Researcher: Our target is a DUF3194 domain-containing protein from Methanobacteriaceae, and the binder is a nanobody, numbered sequentially rather than by an antibody scheme.

Target: MKKLKSLNQEELDEISDFLSSTAIDYILSKVSSKELLDIDVNIEISYKTELDVDMSIALDFDEFSSCNNELINQTIDISLSALDSFLDSYRE

Starting nanobody: EVQLQASGGGLVQAGGSLRLSCAASGSDYSIIYAAWYRQSPGKERELVAKSYRGSIHYADSVKGRFTISNDAAKNTVDLQMNSLKPEDTAVYYCNAIFTGRSGGVINLKLVWGQGTQVTVSS

Folding the sequences together gives this model.
């Protein structure tokens, strides 16, 4: 596995922007926003010796929605998988 | 906490115009997604217009007559409604996804505004 280069704050912000966009794109591709009562996504990224990503998602669905919290796990998995490819431009 | 306040509803004659506005409280957050919905009595809430990452979509029934726009400096999402018809009568709702950053944490949150009544008389 190629090692990430040293990352400045602008680059960390780019990575967190990518994660947040990917997560929201996926959620909205699976449910209409009218079915959602609440979305709360938090992404914390830090880089010391390695990139540390903490991603948490809470969704609150309309009572009549057929969606469930498996969407949270799917969204996290898809986002972190997409991040691995996105990081190729930051590897040395 | 971010709140949305919708305004601009009212009574208008067919063929008239109204501008709805959905304003976010505070300047610490940016809007990345916004949508207007409407609901007539006895019907499901339906999408009217949405804006996401520069892409805009309109329901077929309003295309060419309604325009959604964002003002990032004022954190407002507006719906300009022209050539109004009696079938446009409904309660209109907005929602938006806000993003904010504090200390290396990015947060995204969906917020719904209260409804505003639009009544179009023939």
């Amino acid at each position: 596995m190629k090692k990430l280069k040293s990352l400045n704050q602008e680059e960390l912000d780019e990575i967190s922007d990518f994660l947040s966009s990917t997560a929201i794109d996926y959620i909205l591709s699976k449910v209409s926003s009218k079915e959602l009562l609440d979305i709360d996504v938090n992404i914390e990224i830090s880089y010391k010796t390695e990139l540390d990503v903490d991603m948490s998602i809470a969704l609150d669905f309309d009572e009549f929605s057929s969606c469930n919290n498996e969407l949270i796990n799917q969204t996290i998995d898809i986002s972190l998988s997409a991040l691995d490819s996105f990081l190729d431009s930051y590897r040395e | 906490e971010v709140q949305l306040q919708a305004s601009g509803g009212g009574l208008v004659q067919a063929g008239g115009s109204l501008r709805l506005s959905c304003a976010a409280s505070g300047s610490d957050y940016s809007i990345i997604y916004a949508a207007w919905y409407r609901q007539s009595p006895g019907k499901e809430r339906e999408l009217v217009a949405k804006s996401y990452r520069g892409s805009i979509h309109y329901a077929d029934s309003v295309k060419g007559r309604f325009t959604i726009s964002n003002d990032a400096a004022k954190n407002t999402v507006d719906l300009q409604m022209n050539s109004l018809k009696p079938e446009d009568t409904a309660v209109y709702y907005c929602n938006a996804i806000f993003t904010g950053r504090s200390g290396g944490v990015i947060n995204l949150k969906l917020v719904w505004g209260q409804g505003t009544q639009v009544t179009v008389s023939s």

Where is the site?

Modeller: It spans a target helix, including Asp13 to Leu28, and a strand from Leu37 to Ile45, both mixing acidic and hydrophobic side chains. The nanobody's CDR3 loop pairs with that strand through backbone hydrogen bonds. Every structure and binding effect discussed here is computed, not measured.

Researcher: Take Y52N/N95W. Binder Tyr52 rests against target Ile24 and hydrogen-bonds to Asp25, while binder Asn95 grazes target Ser33. Is binding tighter or looser?

Modeller: Far looser than the parent, our best design so far, in the prediction. No reliable pose emerges, so neither mutation can be singled out.

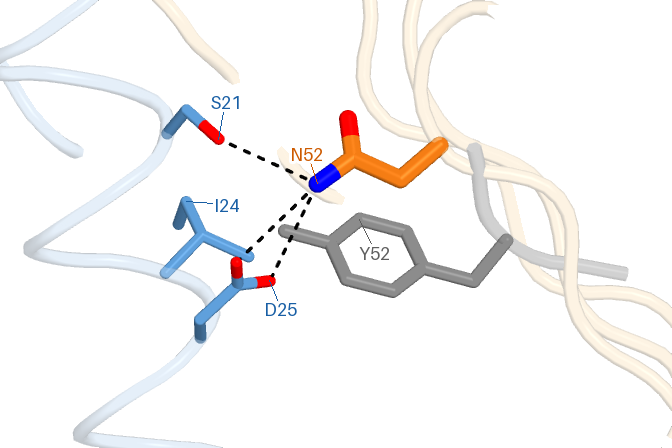
Y52N near target Ile24 and Asp25, with the old side chain gray, the new one orange and target residues blue. In every panel, a dashed line is a polar contact in that particular model; the description keeps to bonds found in a majority of the models.

Researcher: Y52F/L110Y changes that tyrosine and binder Leu110, which lies against target Leu36, Asp38 and Ile39. What is the consequence?

Modeller: Greatly reduced predicted binding, with no dependable pose. Losing the hydroxyl at 52 or crowding the strand at 110 could be responsible.

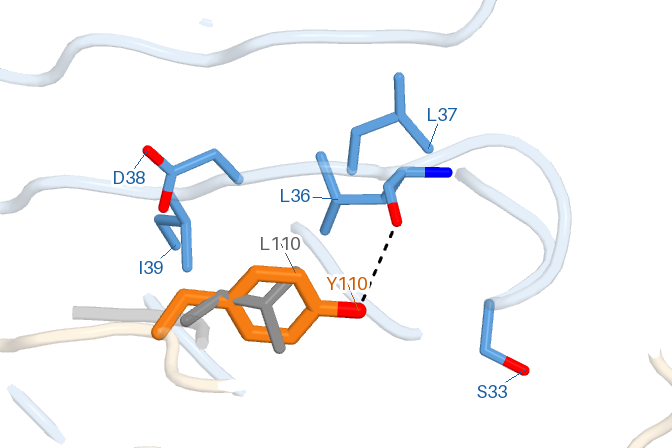
L110Y near target Leu36, Asp38 and Ile39.

Researcher: Binder Arg101 forms salt bridges with target Asp13 and Asp17, and binder Val105 touches target Glu44. Does R101Q/V105T bind more strongly?

Modeller: No, it is predicted to bind more weakly. Gln101 only hydrogen-bonds to Asp13, and Thr105 skims the strand. Lost charge pairing is a plausible cause, though both mutations may contribute.

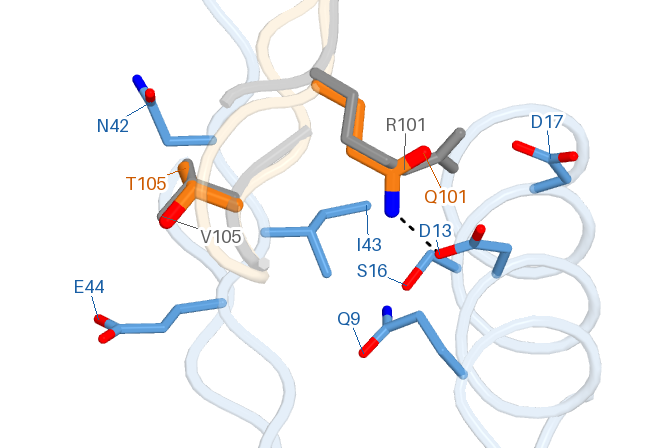
R101Q/V105T near target Asp13, Asp17 and Glu44.

Researcher: Y52R/L108A replaces the tyrosine at target Asp25 and binder Leu108, which contacts target Ser20, Ile24 and Val41. How does the bound state respond?

Modeller: It is stabilised in the model, and this mutant becomes the parent. Arg52 forms a salt bridge with Asp25, while Ala108 keeps the Ile24 contact and backbone bond to Val41. Binder Lys109 gains a salt bridge to target Asp40, although contacts with target Ser33 are lost. Either the added charge or the smaller side chain could help.

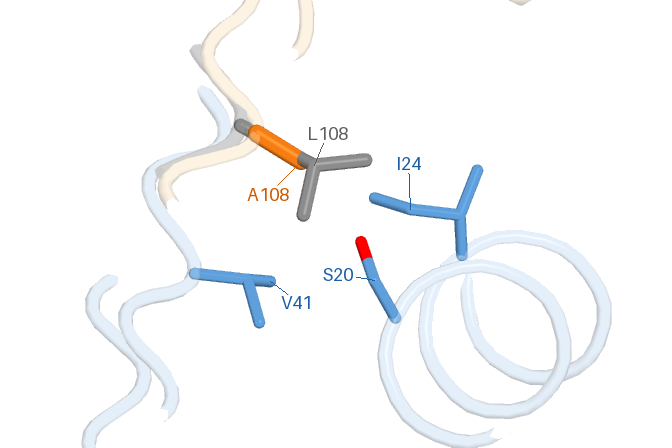
L108A near target Ser20, Ile24 and Val41.

Researcher: Binder Leu110 now touches target Leu36 through Ile39. If the parent acquires L110I, which way does binding move?

Modeller: Sharply downward, by prediction. Ile110 keeps the backbone bond to Ile39 but loses Leu36 and Leu37, and binder Trp112 loses its hydrogen bond to the latter's backbone. Branching nearer the main chain probably fits poorly here.

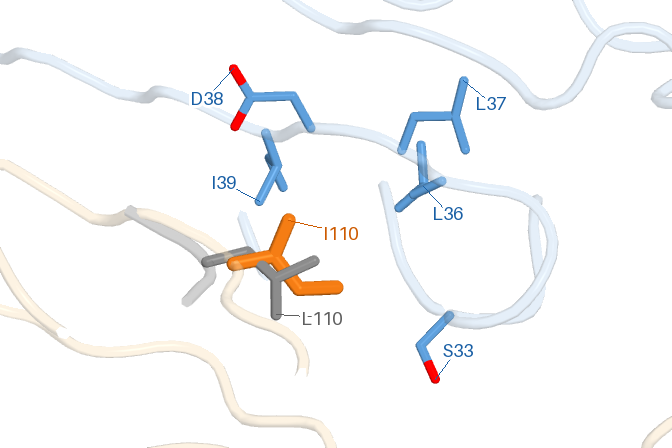
L110I near target Leu36, Leu37 and Ile39.

Researcher: Binder Arg53 hydrogen-bonds to target Ser21 and pairs with Asp25. True or false: R53Y outperforms the parent.

Modeller: False, it is predicted to fall far short. The pose shifts, Tyr53 meets target Asp17, Phe18 and Phe86, and binder Arg52 gives up Asp25 to binder Lys50. A positive charge at 53 may help position the nanobody.

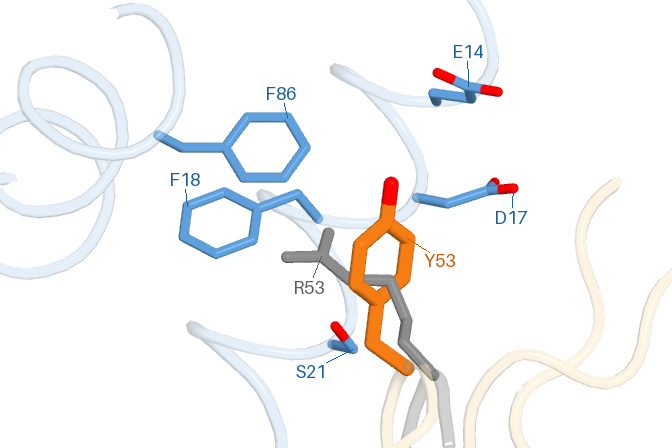
R53Y near target Asp17, Phe18 and Phe86, with the old binder overlaid on the mutant's pose.

Researcher: R101I replaces the binder arginine that reaches target Asp13, Ser16 and Asp17. Tighter or looser?

Modeller: Much looser, as modelled. Ile101 makes no lasting contact, presumably because a short hydrocarbon cannot engage this acidic patch.

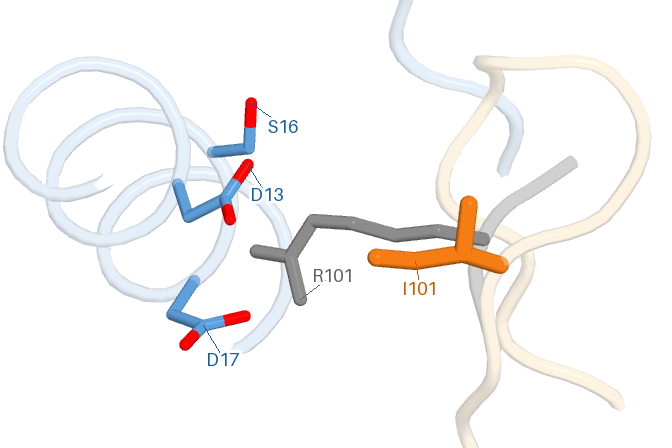
R101I near target Asp13, Ser16 and Asp17.

Researcher: Binder Ile97 touches target Ile24, and binder Leu110 lies along the strand. What follows from I97R/L110Y?

Modeller: Greatly reduced computed binding, without a trustworthy pose. Charge beside a hydrophobic residue and bulk at 110 are both possible causes.

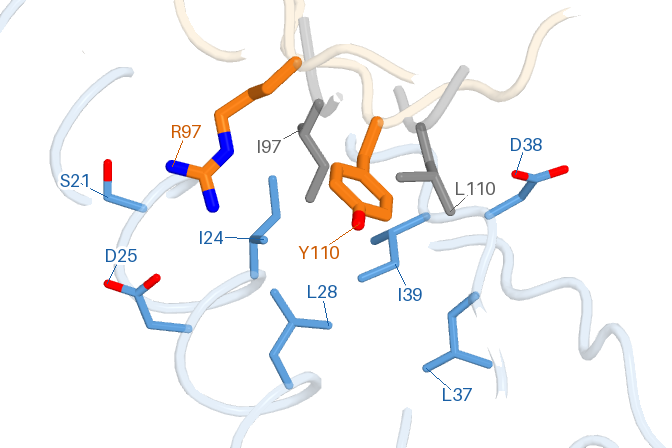
I97R/L110Y near target Ile24, Leu37 and Ile39.

Researcher: R52T/L110D replaces the binder's Arg52, paired with target Asp25, and that same leucine. Is binding stronger?

Modeller: No, it is predicted to be far weaker, and the pose is uncertain. Threonine cannot form a salt bridge, and Asp110 might repel target Asp38.

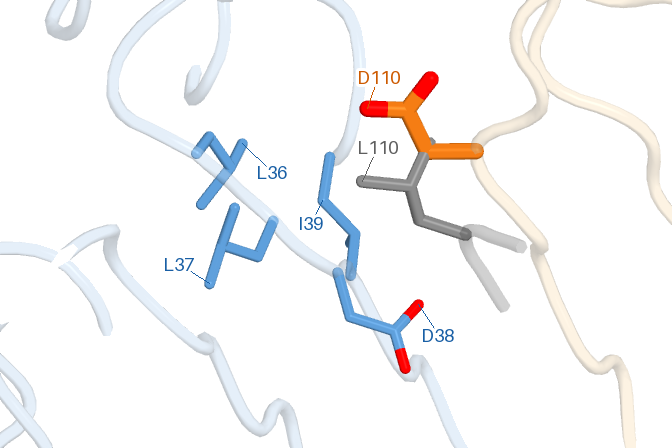
L110D near target Leu36 through Ile39.

Researcher: R101Y/N107S alters the arginine at the acidic patch and binder Asn107, which hydrogen-bonds to target Asp40, Val41 and Asn42. What happens to the bound state?

Modeller: It is strongly destabilised in the model. Both new residues only brush the target, and salt bridges from binder Arg53 and Lys109 to target Asp25 and Asp40 disappear. A new backbone bond from binder Gly104 to target Ile45 apparently cannot compensate.

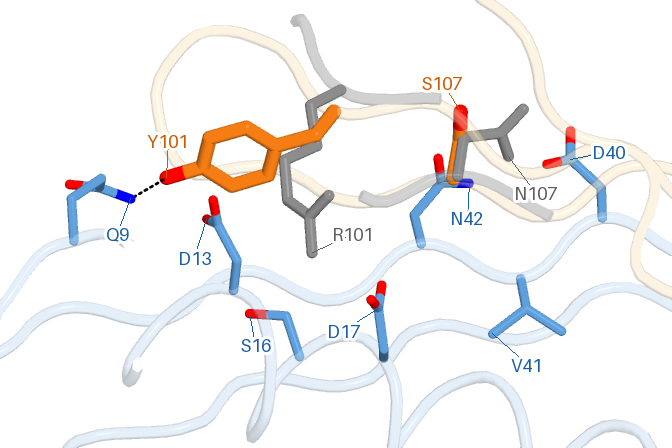
R101Y/N107S near target Asp13, Asp40 and Asn42.

Researcher: Suppose the parent acquires R101E/I106L, changing that arginine and binder Ile106, which contacts target Ser16, Asp17 and Ile43. Where does binding go?

Modeller: Steeply downward, the prediction says, with no settled pose. Glutamate probably repels the aspartates, but the effect of Leu106 cannot be separated out.

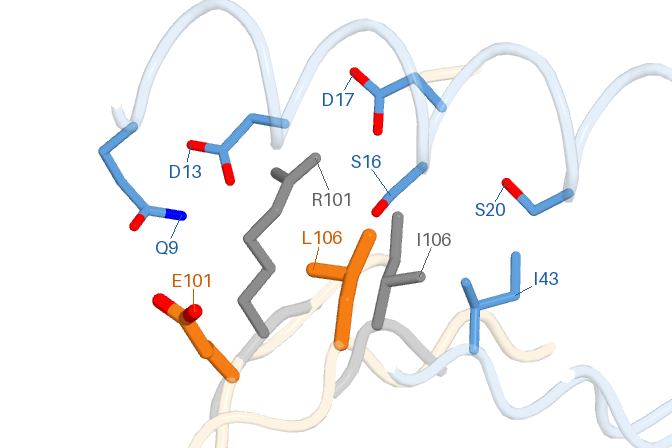
R101E/I106L near target Asp13, Asp17 and Ile43.

Researcher: Binder Tyr33 leans on target Leu28. True or false: Y33W beats the parent.

Modeller: False, its predicted binding is far poorer. Trp33 still touches Leu28, yet binder Asn107 loses its hydrogen bonds to the strand. The local contacts do not explain that loss.

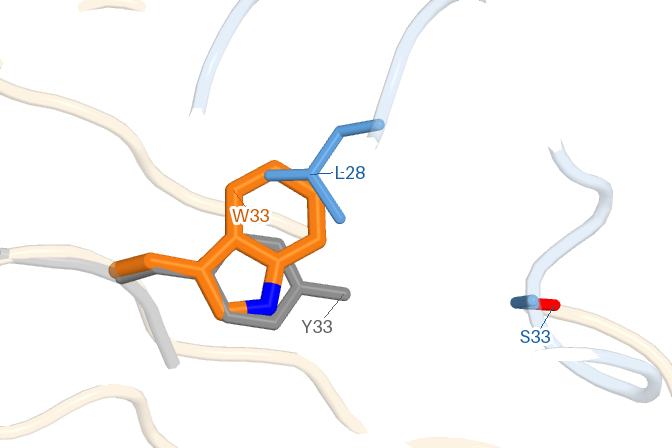
Y33W near target Leu28 and Ser33.

Researcher: L110E alone replaces the binder leucine against target Leu36 through Ile39. Tighter or looser?

Modeller: Far looser by computation, with no credible pose. An acid likely suits neither the target's leucines nor its Asp38.

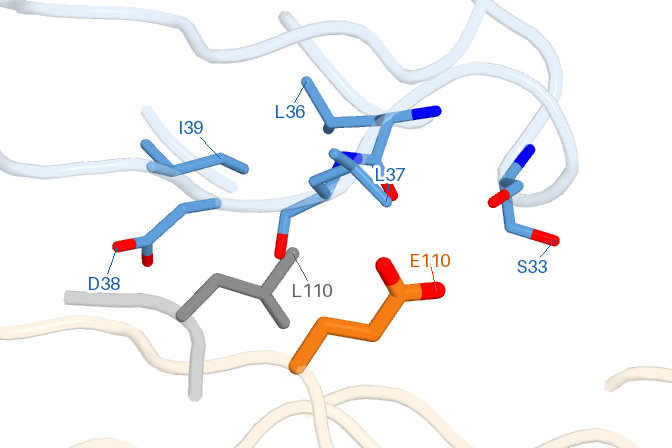
L110E near target Leu36 through Ile39.

Researcher: And the consequence of R53K, where binder Arg53 engages target Ser21 and Asp25?

Modeller: Enhanced predicted binding, so it joins Y52R/L108A in the parent. Lys53 keeps both the hydrogen bond and the salt bridge, which leaves the gain unexplained by contacts.

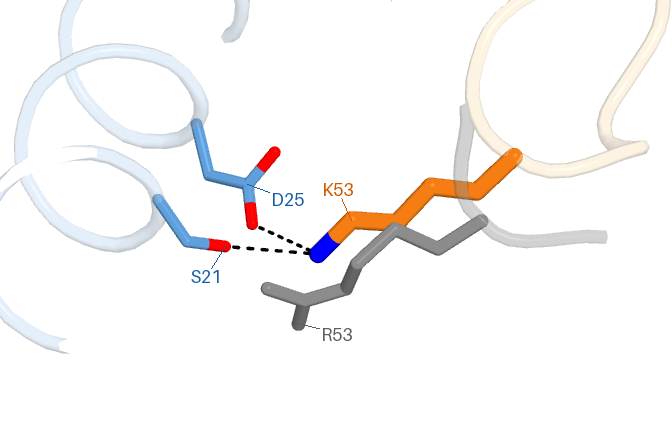
R53K near target Ser21 and Asp25.

Researcher: Binder Ile32 touches target Ile24, and binder Leu110 touches target Leu36, Asp38 and Ile39. Does I32V/L110S bind more strongly?

Modeller: No, far more weakly, as predicted. Val32 scarcely reaches Ile24, Ser110 bonds to the Ile39 backbone but loses the packing, and binder Lys109 loses its salt bridges. Reduced hydrophobic contact at either position could be the cause.

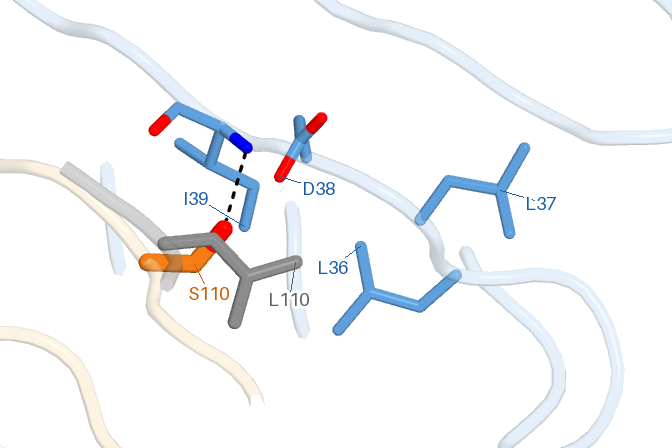
L110S near target Leu36, Asp38 and Ile39.

Researcher: Y33F/R101Q changes the binder residues at target Leu28 and at Asp13 and Asp17. How does the bound state fare?

Modeller: The modelled complex is greatly destabilised. Phe33 keeps Leu28 and adds target Ser33, but Gln101 only hydrogen-bonds to Asp13, and binder Lys109 releases target Asp40. This fits a need for arginine at 101, without clearing Phe33.

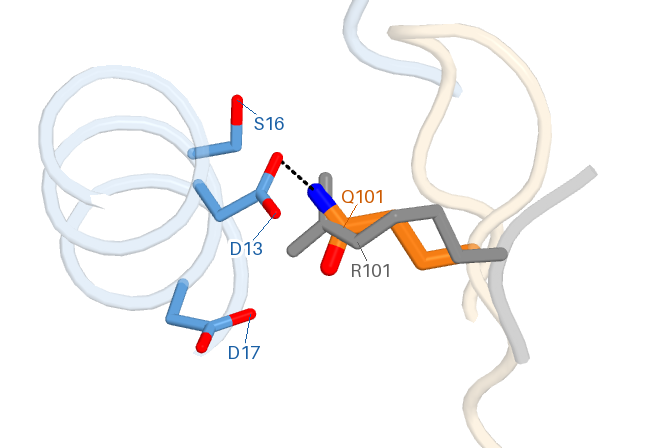
R101Q near target Asp13, Ser16 and Asp17.

Researcher: Binder Arg52 pairs with target Asp25 and touches Leu28. Which way would R52Y move binding?

Modeller: Probably nowhere: the prediction is about level, and the parent keeps arginine. Tyr52 hydrogen-bonds to Asp25 and rests against target Ile24 and Leu28. Either residue seems to serve, suggesting that L108A drives the earlier paired gain, although Lys53 is now present too.

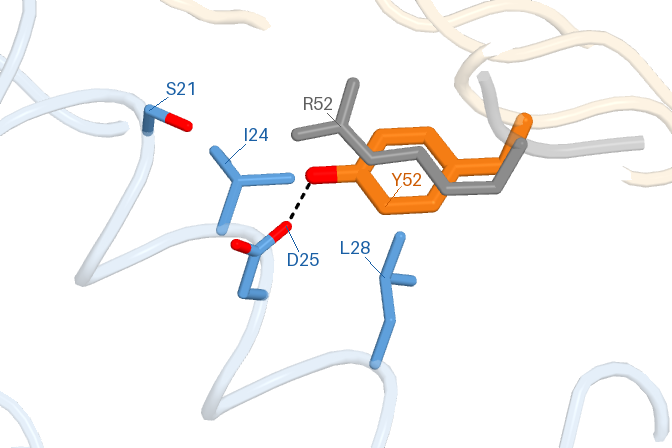
R52Y near target Ile24, Asp25 and Leu28.

Researcher: I32R/L110Y replaces the binder's isoleucine at target Ile24 and its leucine along the strand. True or false: it outperforms the parent.

Modeller: False, it is expected to bind far worse, and its placement is unresolved. Every mutant containing Tyr110 fares this way, but each carries a second mutation.

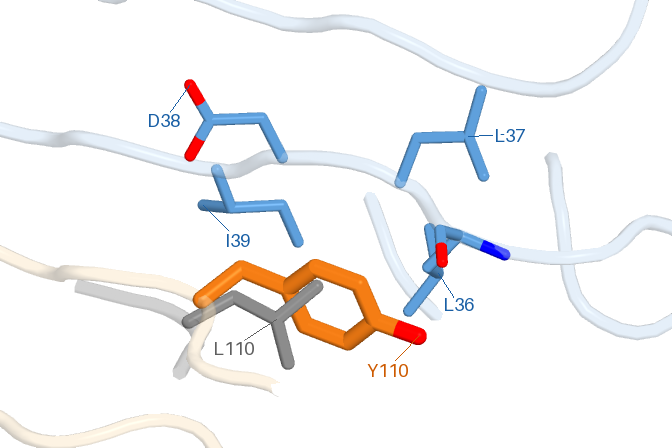
L110Y near target Leu36 through Ile39, with the mutant overlaid on the parent's pose.

Researcher: Which design is best overall?

Modeller: Y52R/R53K/L108A, predicted to bind far better than the starting nanobody, with a confidently modelled interface.

Final sequence: EVQLQASGGGLVQAGGSLRLSCAASGSDYSIIYAAWYRQSPGKERELVAKSRKGSIHYADSVKGRFTISNDAAKNTVDLQMNSLKPEDTAVYYCNAIFTGRSGGVINAKLVWGQGTQVTVSS

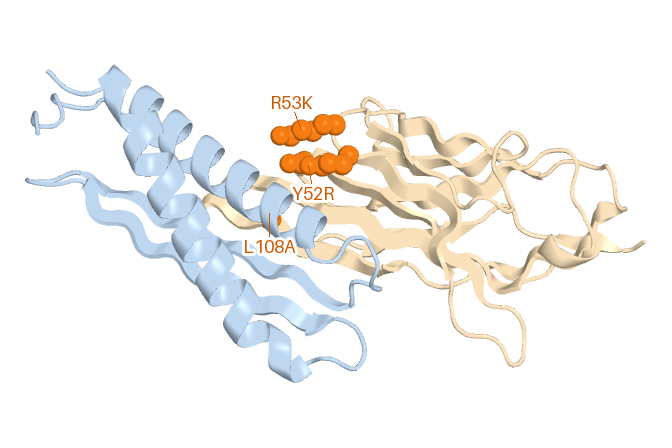
The final complex, with the target pale blue, the binder pale orange and the side chains changed by Y52R/R53K/L108A as orange spheres.

Researcher: What does this target want from a binder?

Modeller: The predictions favor a CDR3 that extends the target's sheet, with binder Ile106, Ala108 and Leu110 pairing backbones with target Ile43, Val41 and Ile39. Position 108 appears to suit a small side chain, while 110 favors leucine, even over isoleucine.

Around that core, they favor positive or hydrogen-bonding partners for the target's acids: binder Arg101 for Asp13 and Asp17, binder Lys53 and either arginine or tyrosine at 52 for Asp25, binder Lys109 for Asp38 and Asp40, and binder Asn107 for Asp40. The binder's Ile32, Ile97 and Tyr33 cover the target's hydrophobic Ile24 and Leu28.

They argue against removing the positive charge at 53 or 101, enlarging 33 to tryptophan, or placing an acid at 110. Tyrosine or serine at 110 and arginine at 32 or 97 also look unfavorable, though that evidence comes only from paired mutations.